The binder covers a mixed surface on a CopG family transcriptional regulator from Nostocaceae. One part is a helix lined with leucine and isoleucine near the target's C-terminus. The other is a lysine-rich helix that runs through a short loop to a tyrosine.

Target sequence: MQSKFFVSVKEKEKIFCTELVKHGVKYETAIKAARILASGQPDELLTVDEIIIVKEACEKWSVQKKRIKRLKSLIEDLA

The starting design is an 89-residue minibinder that meets this surface mainly through its first and third helices.

Starting sequence: MSKKELKEFLKGLVDSALSIIEIFIDYDEEYGKEDMLEYTIRQLKRLIRGLEKVMNSEEFSKKEEKLMELVKEMLEDYLKEFEEELEEQ

Nothing here is measured: the structures are predicted, and each effect on binding is a model's assessment of the interface. Every mutant is built on the running best and compared with it.

## Mutant 1: K7Q, D26E, E85D

Swapping in K7Q, D26E and E85D leaves the score about level. On helix 1, Q7 gives up a salt bridge to target E76 but hydrogen-bonds to the nearby backbone, while E26 loses a hydrogen bond to target K14. On helix 3, D85 gains one to the backbone of target Y27. These changes may offset each other, and the start remains the running best.

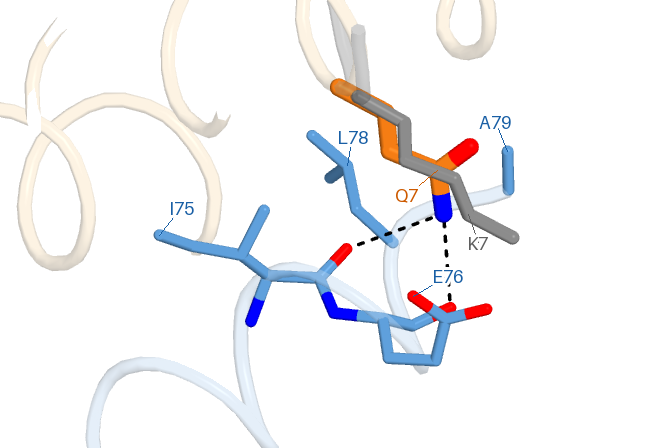
K7Q beside target I75, E76, L78 and A79, with the old side chain gray, the new one orange and target residues blue. Throughout, dashed lines are the polar contacts of just the one model drawn; the text counts only contacts that most of the models share.

## Mutant 2: K33L

The predicted effect of K33L, on helix 2, is neutral. Leucine still rests against target Y27 but cannot form lysine's salt bridge to target E28, so that bridge seems dispensable.

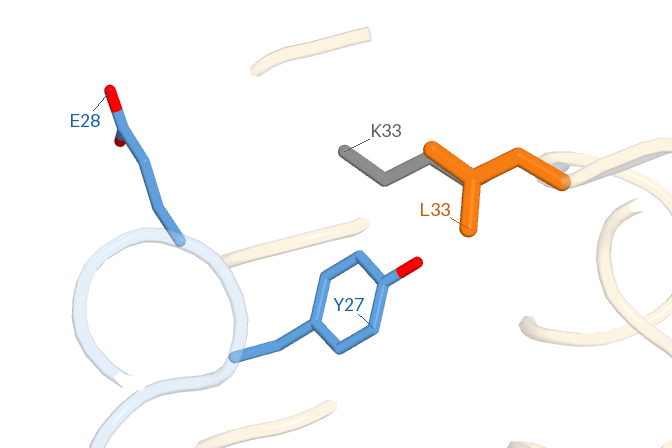
K33L with target Y27 and E28.

## Mutant 3: E22W, L67Y, F82M

Together, E22W, L67Y and F82M are disfavored by the calculation. W22 trades a salt bridge with target K22 for contact with target T18. Y67 keeps target L74 and L78 but loses I75, and position 82 only grazes target V21 before and after. Lost charge pairing or added bulk could be responsible, but the swaps cannot be separated here.

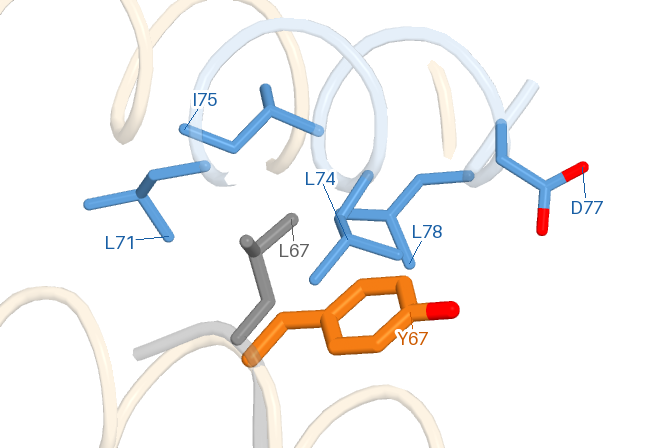
L67Y among target L71, L74, I75 and L78.

## Mutant 4: D26E, L67I, E81L

The mutant carrying D26E, L67I and E81L is superior by the score and becomes the running best. On helix 3, E81 hardly reached target K26, whereas L81 lies along the target's G24, V25 and K26 loop. I67 stays against target L74 and L78, and E26 retains a backbone hydrogen bond to target K14. The loop contact is the most visible change, though no single swap can claim the gain.

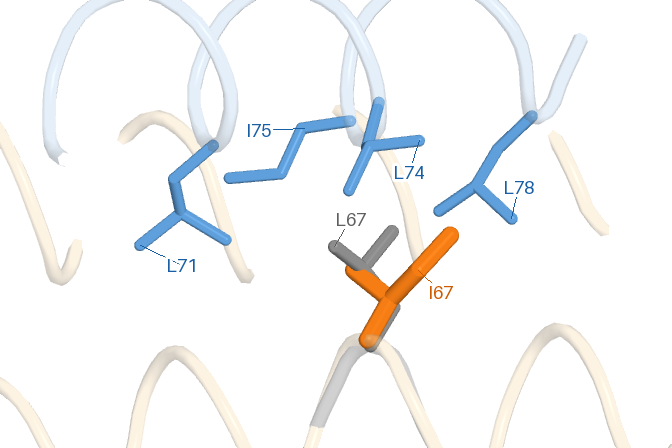
L67I among target L71, L74, I75 and L78.

## Mutant 5: I21D

I21D makes little difference to the score. Aspartate on helix 1 still touches target V21 and K22 and adds a hydrogen bond to the K22 backbone. That may compensate for a less hydrophobic side chain and for salt bridges lost elsewhere. I21 stays.

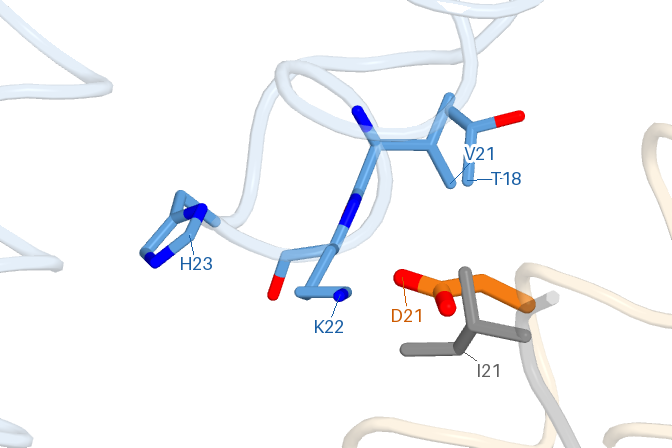
I21D near target T18, V21, K22 and H23.

## Mutant 6: E85R

E85R has a strongly negative predicted effect. This may surprise, since arginine keeps the contact with target Y27 and removes a negative charge close to target E28. However, binder E88 loses its salt bridge to target K26. A long, positive side chain plausibly upsets the pairing around that lysine.

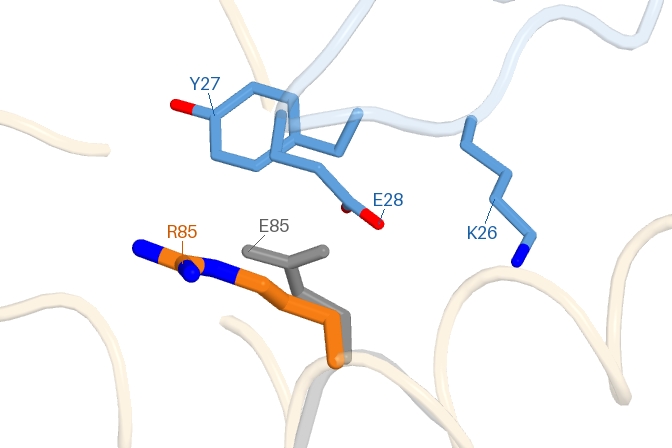
E85R beside target K26, Y27 and E28.

## Mutant 7: L10H, E22Q, K63D

With L10H, E22Q and K63D, the design roughly ties the running best, which stands. H10 sits on target I75 as leucine did, Q22 replaces the salt bridge to target K22 with a hydrogen bond, and D63 loses a marginal contact with target D77. A neutral polar partner appears adequate for K22 in this combination.

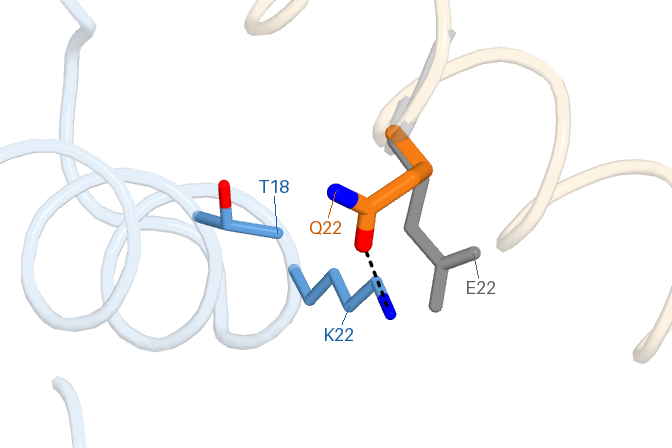
E22Q with target T18 and K22.

## Mutant 8: E85T

The calculation is indifferent to E85T. Threonine preserves the contact with target Y27 and removes the like charge next to target E28, which suggests that this repulsion costs little. E85 is retained.

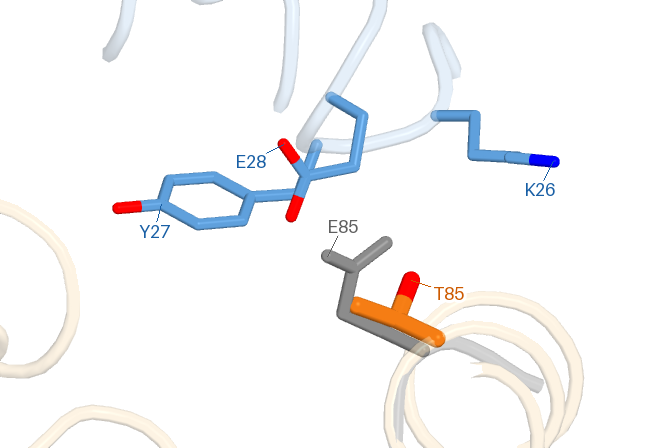
E85T beside target K26, Y27 and E28.

## Mutant 9: E29W

E29W is inferior by the score. Glutamate on helix 1 paired with target K10, while tryptophan merely brushes target K14. The bridge from binder E73 to target R67 also disappears. The large ring seems to find too little surface to repay the lost charge pairs.

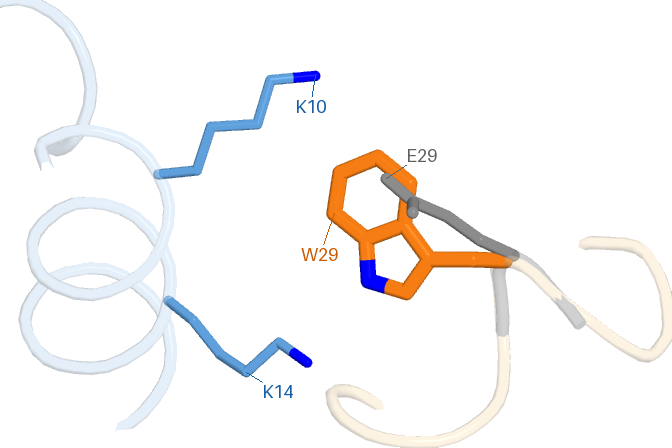
E29W with target K10 and K14.

## Mutant 10: L81S

L81S leaves the prediction essentially unchanged, although serine lets go of target G24 and V25 and scarcely reaches K26. Leucine's packing on the loop therefore looks unnecessary, and is a doubtful explanation for the gain in mutant 4. The running best keeps L81.

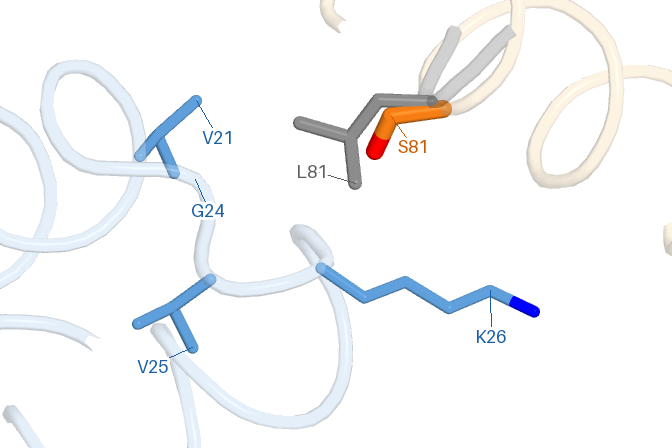
L81S near target V21, G24, V25 and K26.

## Mutant 11: D28V

The calculation favors D28V, and it joins the running best. Aspartate on helix 1 hydrogen-bonded to target Y27, and valine packs against that tyrosine instead. Binder E85 also gains contact with target K26 and hydrogen bonds to the backbone of target Y27 and E28. A nonpolar neighbor probably suits the aromatic ring, and may help E85 settle beside it.

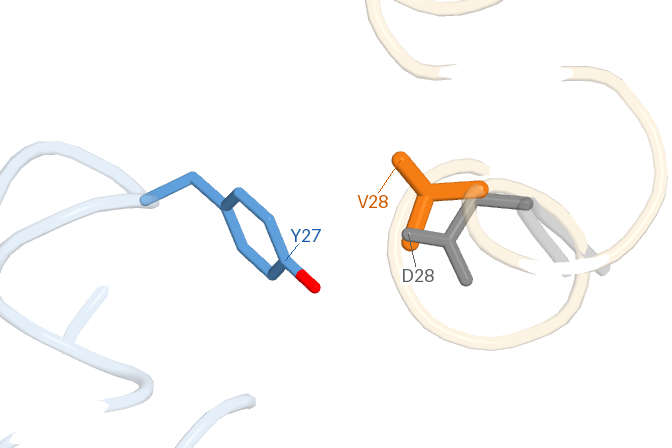
D28V against target Y27.

## Mutant 12: E85I

For E85I, the predicted effect is negative. Isoleucine still meets target Y27, but its side chain cannot hydrogen-bond to the target backbone, and binder V28 loses its hold on the tyrosine. Threonine may have been tolerated because it is polar, or because it replaced E85 before those hydrogen bonds were present.

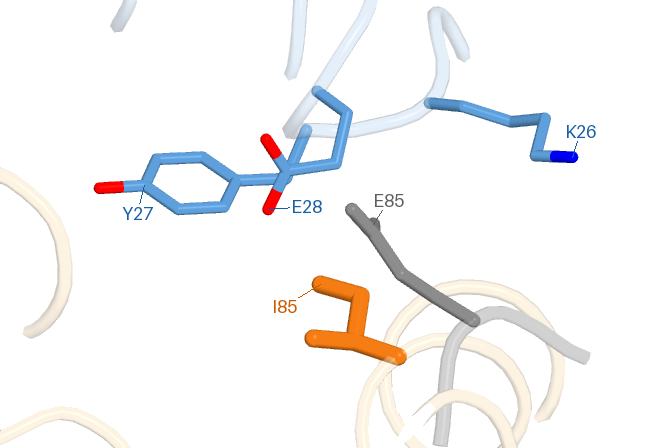
E85I beside target K26, Y27 and E28.

## Mutant 13: L10M, M74E, Y78V

Combining L10M, M74E and Y78V produces no clear shift in the score. M10 reaches target L78 as well as I75, and E74 bridges to target R67 while staying on L71. V78, however, gives up tyrosine's packing and backbone hydrogen bond with target K22. Gains and losses may cancel, and none of these swaps is kept.

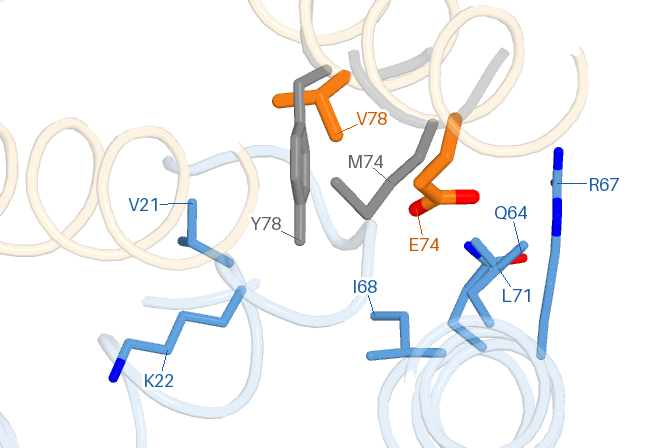
M74E and Y78V with target V21, K22, R67 and L71.

## Mutant 14: I67W

I67W is disfavored by the calculation. Tryptophan touches target L74 and L78 just as isoleucine did, but helix 1 suffers: binder L6 leaves target L78, binder L10 leaves target I75, and binder K11 loses its bridge to target E76. The bulky ring may be wedging the surfaces apart.

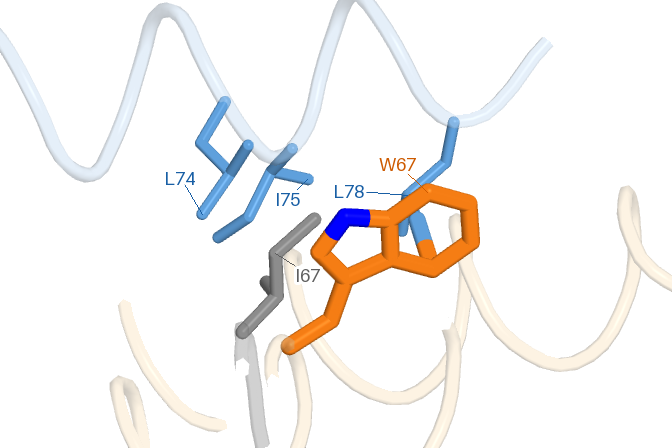
I67W against target L74, I75 and L78.

## Mutant 15: L18E

L18E has a positive predicted effect and is carried forward. Glutamate on helix 1 maintains leucine's contact with target K22 and adds a salt bridge to target K72. It likely suits this spot between lysines because its carbon stem can pack while its tip pairs with a positive charge.

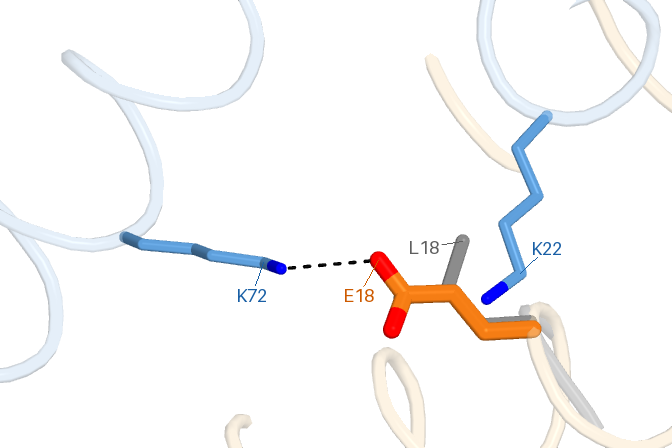
L18E with target K22 and K72.

## Mutant 16: K3L

K3L scores on a par with the running best and is not kept. Both lysine and leucine only skim target L78 and A79, so the start of helix 1 appears to contribute little.

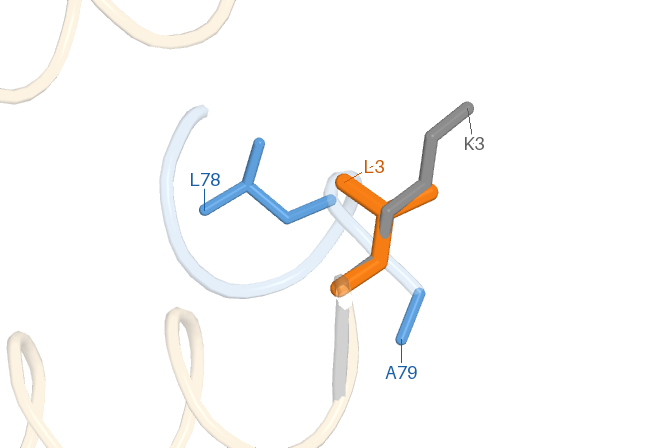
K3L near target L78 and A79.

## What this target wants

The best design overall is mutant 15, which carries L18E, D26E, D28V, L67I and E81L. It is far superior to the start by the score, and its interface is predicted with confidence.

Final sequence: MSKKELKEFLKGLVDSAESIIEIFIEYVEEYGKEDMLEYTIRQLKRLIRGLEKVMNSEEFSKKEEKIMELVKEMLEDYLKLFEEELEEQ

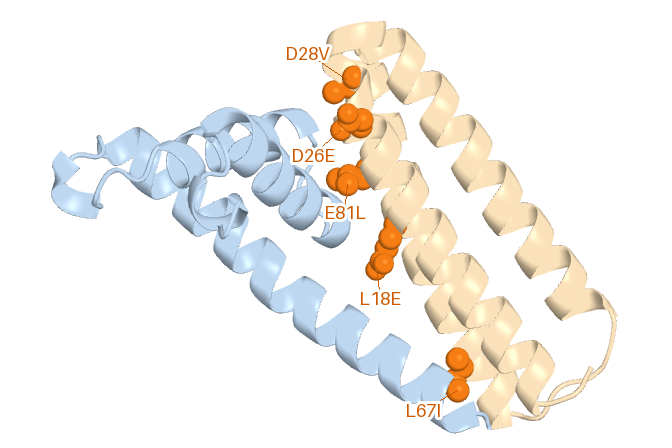
The final complex, with the target pale blue, the binder pale orange and side chains that differ from the start as orange spheres.

The predictions favor moderately sized hydrophobic side chains against the target's C-terminal helix. Binder L6, L10, I67, L70, V71 and M74 cover target L71, L74, I75 and L78, with binder K7 and K11 pairing with target E76 alongside.

They also favor acidic partners for the target's positive charges. In the final model, binder E18 pairs with target K72, E22 with K22, E26 with K14, E29 with K10, E88 with K26, and E73 and D77 with R67. Single swaps support positions 18 and 29 most directly. Around target Y27, the preferred arrangement is a small nonpolar residue at binder position 28, beside F24 and I25, and a side chain at 85 that can hydrogen-bond to the target backbone.

Binder positions 3, 21, 33 and 81 each tolerate the swap tried. The calculations argue against a bulky aromatic at 67, tryptophan in place of the glutamate at 29, and isoleucine or, above all, arginine at 85.